# Mutating an antibody Fv against a Chloropicon primus tRNA-binding domain

The target is a tRNA-binding domain-containing protein from Chloropicon primus, possibly just one domain of it.

Target sequence: MSGGEAKHTIDAEGLPYAPEKLERKKDVSWKDFSGVDLRAGRILRVEDFPQMRKPSYKLEVDFGPVVGKLWTSAQVTNYSKEELLGRMVVGTINLGKKKLPTGFISEFLVMGALNPDGTVKLLQLPGDTLEGSCVM

Starting Fv, with heavy (HC) and light (LC) chains each numbered sequentially: VH: QVQLVETGGGLVQPGGSLRLSCEASEINIGSFDMTWVRQAPGKGLEWVSLINIFGGPKLSDSLKGRFTVSRDNSKNTMNLEMNSLRAGDTAVYYCARRQVFESYYMDVWGQGTTVTVSS VL: AIQLTQSPSSLSASVGDRVTITCQATHDIYDELNWYQQKPGKAPKLLIYDAINLQTGVPSRFSGSGFGTTFTFTISSLQPEDIATYFCHQDDSKSKIFGPGTKVEIK

Predicted structure:
């Protein structure tokens, strides 16, 4: 396992999770699914965020000319900054903004999967993906 | 809109059992933690239990062994099995949806169901 | 274990007054504190999450501040419909606890 142990924000007793215990969610409508705005975005900047209890980076991501450049904080310190810079990731951009007490404003959610060891694995697109491309 | 409705409250004698149920509408409860919170007459709020998005239960330390929480995603319900009831368990029992991504807070609450433990 | 206290335990104020409630934690809980309003006979309602974030649909006269161990909840201009008990609430993977509540009344 690369990197150190990372914590996620889900209050999940029993990390690492056990795949045989993961309950299937109820079906959702196509309408509900299509309302989530998922975009391809390129990580432009990765900054330390030492004020957070959970080890985090601040990320600036370019979602193309219409959506623009957005900031988030993410618990992805299991990656080096070098590994993250330039990476094409997937973001949910229509969840609204969240202001943190530190003054930081989180503008989107970067998407990832949780490994059995509790580390986050980022959803990643090929590097030749165009910024702002819709993910469906 | 999103609604949570508790049922199953009532009068029960000490040592008895009750099963509370929380039915959700307009949401998929499998996408959230689901929580039980109780309030004794004239008292504050007390966390009872939750069942997380993975199906894992957590109970308040004082209630372990007497209460059990479960969820049936196919019926969109959460249940609280209460055994060996005591007078101190008399309360209004609320179910609540708990947000879990980045932050933990209960943004939707049911109306509550009343449990009275009395001879 | 984390404990929360609230001060004052109750208060009376006039319509239009600024009201301030303090919640204290026994150790650092960062921004992991929420505020709920409970009107008599009703279920609690979320007002503020993660110390400072106003829940959708909550009037802007409500606000929160703080980080670490000391948190403040403010009603900038008290309205008659704000008569309620206000609870702070700490929630993380280890602890889920409510403060004892602050009862707010109109003079």

Every structure and binding effect here comes from computation, not measurement.

## Trial 1: LC Tyr30→Met

LC Tyr30, in CDR-L1, rests against target Arg53. With methionine there, computed binding goes down sharply. The complex cannot be modelled reliably, so one can only infer that a flat ring suits the arginine better than a flexible chain does.

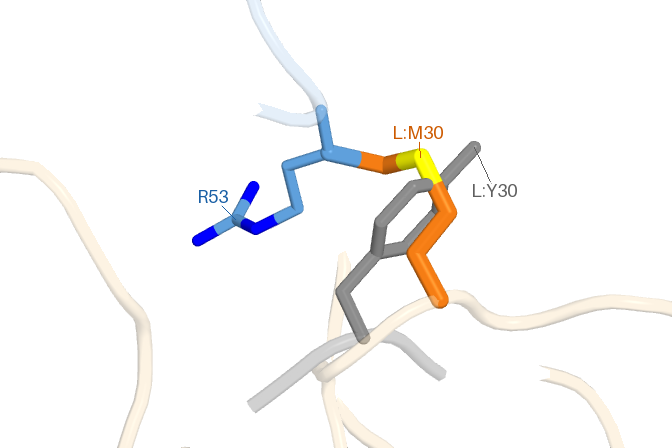
LC Tyr30→Met beside target Arg53, with the old side chain gray, the new one orange and the target blue. In every panel, a dashed line is a polar contact in that particular model; the text follows the consensus of the predictions, so the two can differ.

## Trial 2: HC Asp33→Ile; LC Asp31→Tyr, Ile52→Val, Asp92→Gln

HC Asp33 has no stable contact, LC Asp31 touches target Pro101, LC Ile52 covers target Lys99, Leu100 and Pro101, and LC Asp92 grazes target Arg53. The set comes out ahead in the prediction and becomes the baseline.

LC Tyr31 spans target Met52, Leu100 and Pro101, LC Val52 keeps the isoleucine's partners, LC Gln92 settles against target Arg53, and HC Ile33 brushes target Glu13. Better coverage of a hydrophobic patch is a plausible reason, but no single mutation can take the credit.

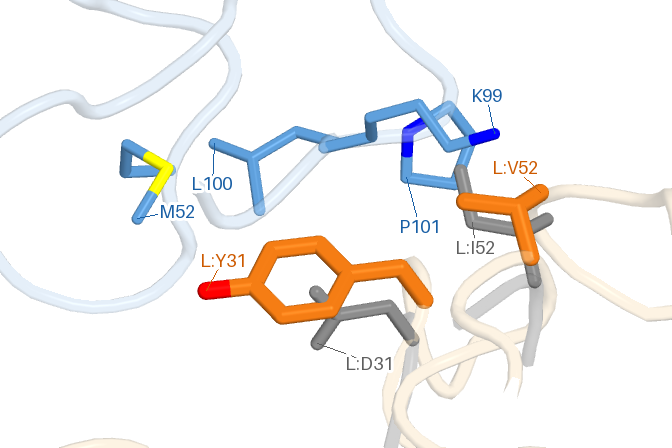
LC Ile52→Val and Asp31→Tyr with target Met52, Lys99, Leu100 and Pro101.

## Trial 3: HC Leu50→Ile, Asn52→Ser, Phe101→Val; LC Tyr31→Ile

HC Leu50 touches target Glu13, whose backbone hydrogen-bonds to HC Asn52. HC Phe101 meets target Ile10, and LC Tyr31 covers the hydrophobic patch. Together these mutations are predicted to be harmful, so they are dropped.

The binder shifts, and HC Ser52 bonds to target Asp11 instead. HC Val101 only skims target Leu109, while LC Ile31 retains just target Pro101. Losing two aromatic rings may leave too little packing surface.

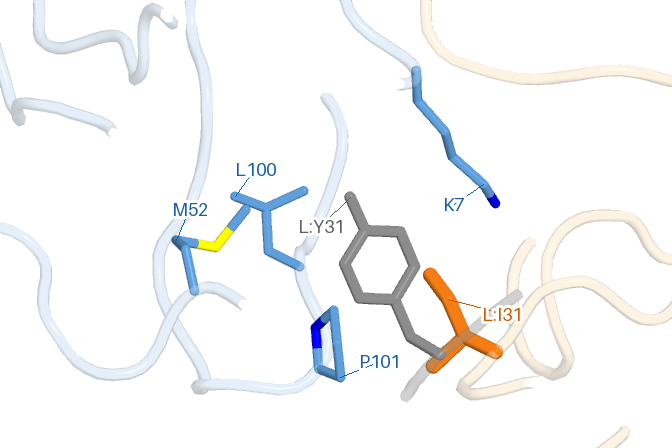
LC Tyr31→Ile with target Met52, Leu100 and Pro101.

## Trial 4: HC Phe54→Tyr

HC Phe54, in CDR-H2, sits among target Tyr17, Leu22 and Leu114. The swap is predicted to be harmless but no real gain, and the baseline stays. Of those partners the tyrosine keeps only Leu22. New contacts elsewhere, including HC Tyr104 with target Asp11, may compensate.

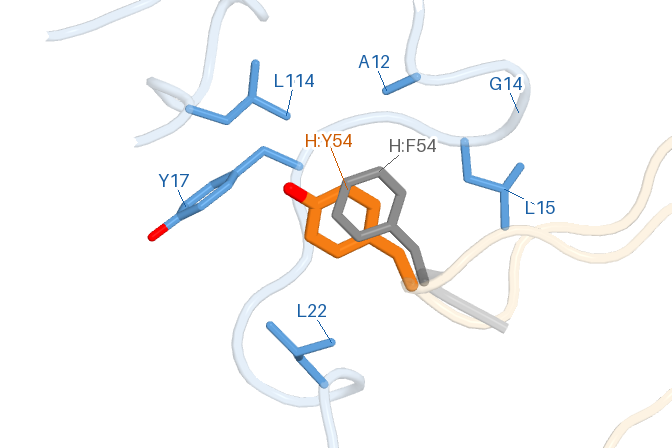
HC Phe54→Tyr with target Leu15, Tyr17, Leu22 and Leu114.

## Trial 5: LC Ala51→Thr

LC Ala51, in CDR-L2, scarcely reaches target Pro101. Computed binding goes up, and threonine joins the baseline. The larger, branched side chain presses against the proline, probably filling a small gap. The HC Glu102 backbone also gains a hydrogen bond to target Lys98.

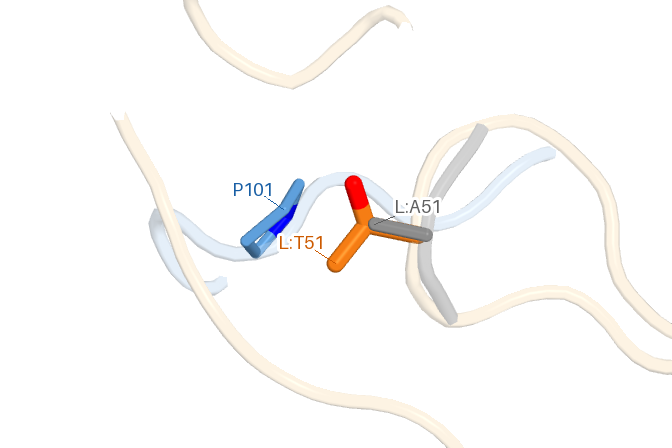
LC Ala51→Thr beside target Pro101.

## Trial 6: LC Tyr30→Lys, Tyr31→Asp, Thr51→Ala, Gln92→Asp

LC Tyr30 lies along target Gln51, Met52 and Arg53, and LC Gln92 also meets that arginine. LC Tyr31 and Thr51 share target Pro101. The variant falls far behind in the prediction and is discarded.

No dependable structure emerges. Three mutations restore starting residues, and the lysine may be repelled by target Arg53, but these effects cannot be separated.

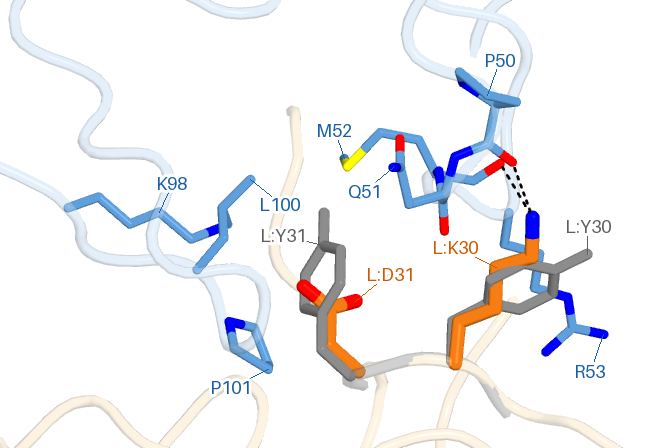
LC Tyr30→Lys and Tyr31→Asp with target Gln51, Met52, Arg53, Leu100 and Pro101.

## Trial 7: LC Tyr30→Leu

Here the tyrosine along target Gln51, Met52 and Arg53 changes alone. Computed binding goes down, so tyrosine stays. Leucine holds only the arginine, and LC Val52 loses target Leu100. Taken with the methionine result, this suggests that hydrophobicity cannot replace the broad ring.

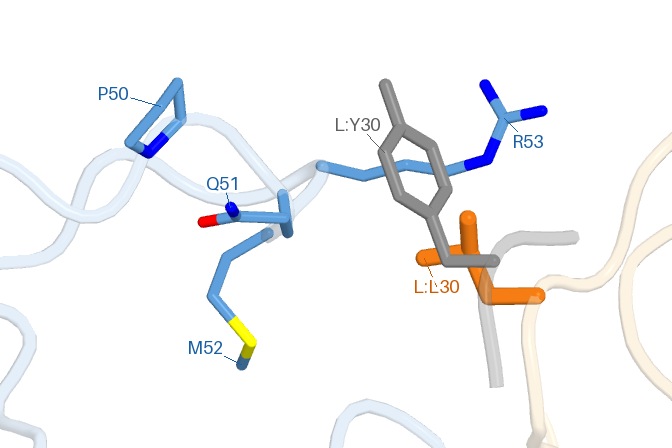
LC Tyr30→Leu with target Pro50, Gln51, Met52 and Arg53.

## Trial 8: HC Ile27→Thr, Tyr104→His; LC Tyr31→Trp, Lys96→Phe

HC Ile27 has no lasting contact, HC Tyr104 touches target Asp11, LC Tyr31 covers the hydrophobic patch, and LC Lys96 forms a salt bridge with target Glu13. The combination is predicted to be very harmful and is not kept.

LC Trp31 actually reaches further, adding target Gln51 and Thr102. However, target Glu13 loses that salt bridge and its contacts with HC Leu50 and Asn52, and HC His104 hardly meets target Asp11. Those losses may outweigh the extra packing.

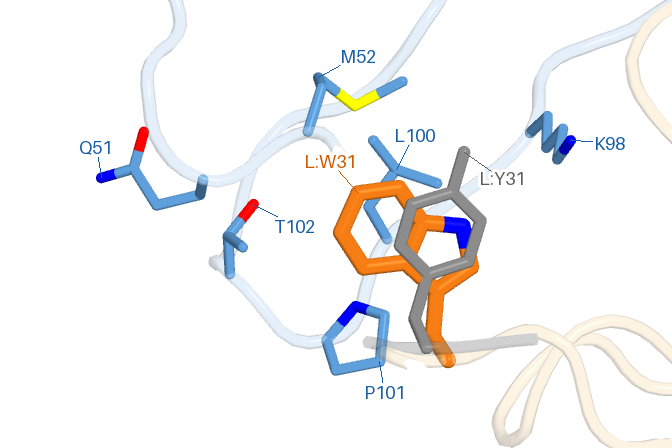
LC Tyr31→Trp with target Gln51, Met52, Leu100, Pro101 and Thr102.

## Trial 9: HC Gln99→Leu

HC Gln99, in CDR-H3, makes no consistent target contact. Leucine is predicted to be helpful and enters the baseline.

It has no steady partner either, so direct contacts do not explain the gain. It may reposition the loop: HC Phe101 now meets target Ala12 and Leu114, and HC Tyr104 hydrogen-bonds to target Lys54, although HC Ser103 releases target Lys98.

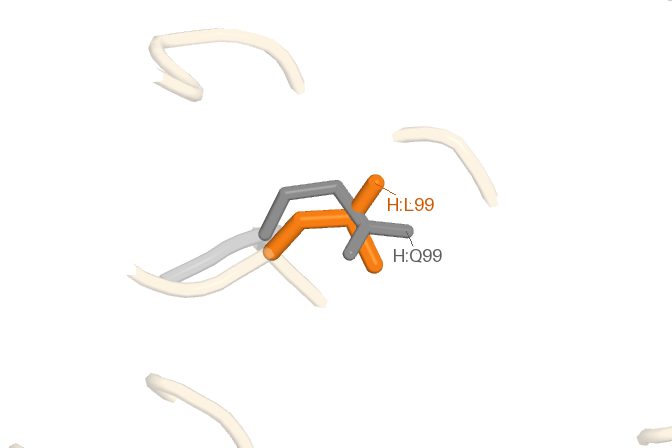
HC Gln99→Leu, with no target residue near enough to draw.

## Trial 10: LC Asn53→His

LC Asn53 lies against target Lys99 and hydrogen-bonds to its backbone. Computed binding drops steeply, and asparagine is retained.

Histidine preserves both interactions, but its neighbors LC Asp50, Thr51 and Val52 lose packing with target Lys98, Pro101 and Lys99, respectively. The bulkier ring perhaps nudges CDR-L2 off the surface.

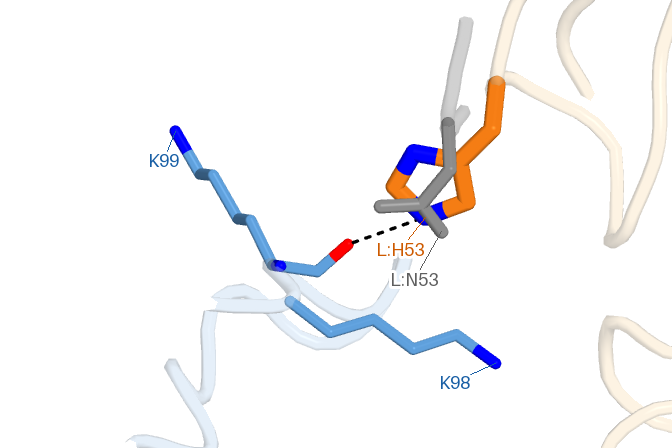
LC Asn53→His with target Lys98 and Lys99.

## Trial 11: HC Ile33→Asp; LC Tyr31→Asp, Val52→Ile, Gln92→Asp

This reverses trial 2. HC Ile33 has no stable partner, LC Tyr31 and Val52 share target Leu100 and Pro101, and LC Gln92 touches target Arg53. The reversal comes out far behind in the prediction and is set aside.

There is no trustworthy structure to inspect, but the mutations adopted since trial 2 apparently cannot stand in for this group.

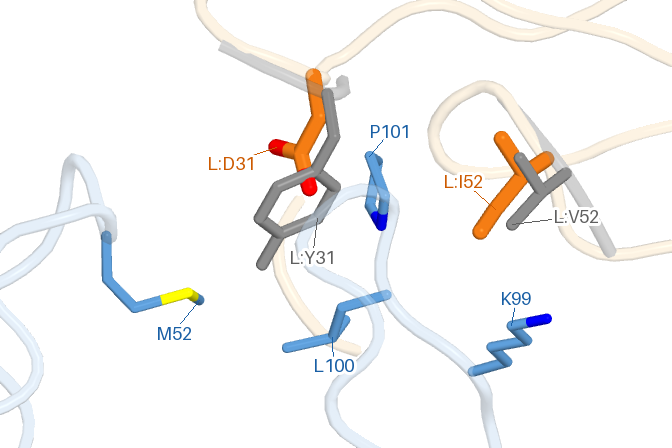
LC Val52→Ile and Tyr31→Asp with target Met52, Lys99, Leu100 and Pro101.

## Trial 12: LC Glu32→Tyr

LC Glu32, in CDR-L1, makes a salt bridge with target Arg53. Tyrosine is predicted to be strongly harmful, leaving the baseline unchanged. The ring merely grazes target Met52 and Arg53. The lost charge pair is the likely cost, despite new HC salt bridges to target Asp11 and Glu23.

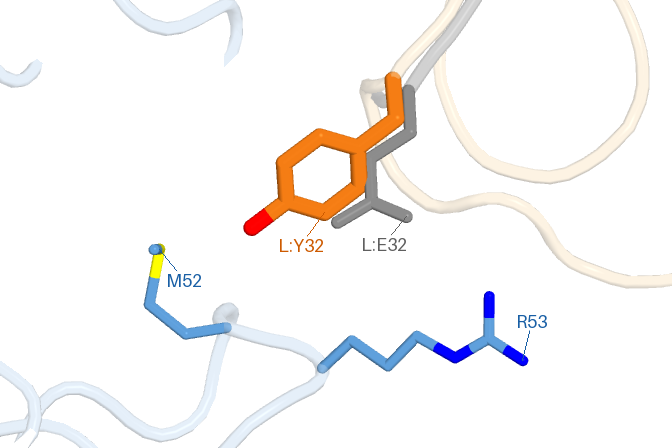
LC Glu32→Tyr with target Met52 and Arg53.

## Trial 13: HC Glu102→Gly, Tyr104→Phe; LC Asp50→Ser, Asn53→Asp

HC Glu102 pairs with target Lys54 and hydrogen-bonds to target Gln75 and Lys98. HC Tyr104 also bonds to target Lys54, LC Asp50 pairs with target Lys98, and LC Asn53 holds target Lys99. Computed binding goes far down, and none of the mutations is kept.

The binder's placement is too uncertain to read. Removing the salt-bridge partners of both target Lys54 and Lys98 is a plausible cause.

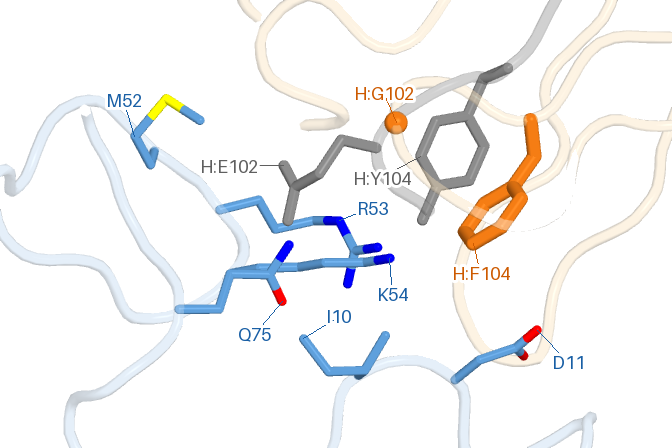
HC Tyr104→Phe and Glu102→Gly with target Asp11, Lys54 and Gln75.

## Trial 14: HC Phe54→Tyr, Tyr104→Phe; LC Tyr30→Gly, Glu32→Gln

HC Phe54 touches target Leu15 and Tyr17, HC Tyr104 bonds to target Lys54, and LC Tyr30 and Glu32 engage target Arg53. In the prediction this set lands far behind, and it is dropped.

HC Tyr54 gains a hydrogen bond to the backbone of target Pro16, and HC Phe104 rests on target Asp11. LC Gly30 hardly reaches target Arg53, and LC Gln32 has no steady contact. Releasing that arginine may contribute, as the single LC mutations suggest.

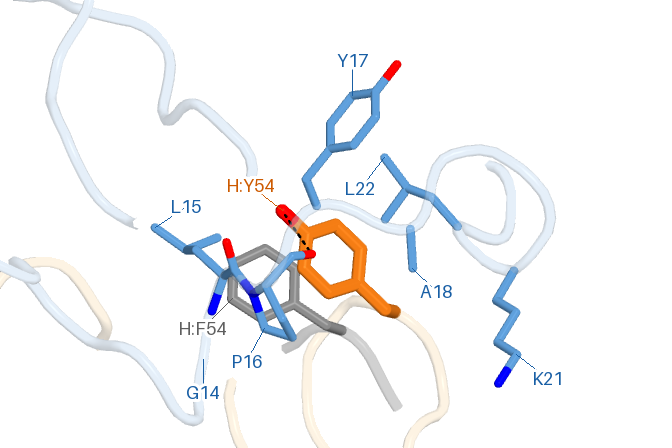
HC Phe54→Tyr with target Leu15, Pro16, Tyr17 and Leu22.

## The final design

The best design is the baseline from trial 9, which comes out far ahead of the start in the prediction. It carries HC Asp33→Ile and Gln99→Leu, plus LC Asp31→Tyr, Ala51→Thr, Ile52→Val and Asp92→Gln.

Final sequence: VH: QVQLVETGGGLVQPGGSLRLSCEASEINIGSFIMTWVRQAPGKGLEWVSLINIFGGPKLSDSLKGRFTVSRDNSKNTMNLEMNSLRAGDTAVYYCARRLVFESYYMDVWGQGTTVTVSS VL: AIQLTQSPSSLSASVGDRVTITCQATHDIYYELNWYQQKPGKAPKLLIYDTVNLQTGVPSRFSGSGFGTTFTFTISSLQPEDIATYFCHQDQSKSKIFGPGTKVEIK

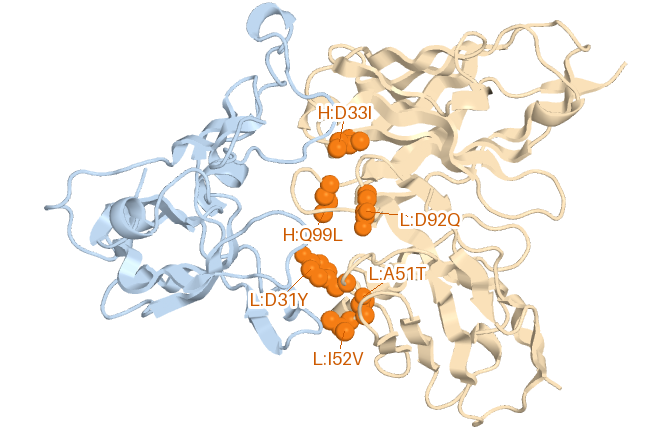
The final complex, with the target pale blue, the binder pale orange and the mutated side chains as orange spheres.

## What this target wants

Around target Arg53, the predictions favor a tyrosine ring at LC 30 and a negative charge at LC 32. Along target Lys98 to Pro101, they favor a compact CDR-L2 with LC Asp50, Thr51, Val52 and Asn53, though only the threonine and asparagine are tested singly. LC Tyr31 on the hydrophobic patch and LC Gln92 beside the arginine belong to a favored group.

The preferred model also pairs target Glu13 with LC Lys96 and HC Arg98, and target Lys54 with HC Glu102. It favors leucine at HC 99 and accepts either phenylalanine or tyrosine at HC 54.

The predictions argue against aliphatic replacements at LC 30, histidine at LC 53, and trading established salt bridges for extra bulk.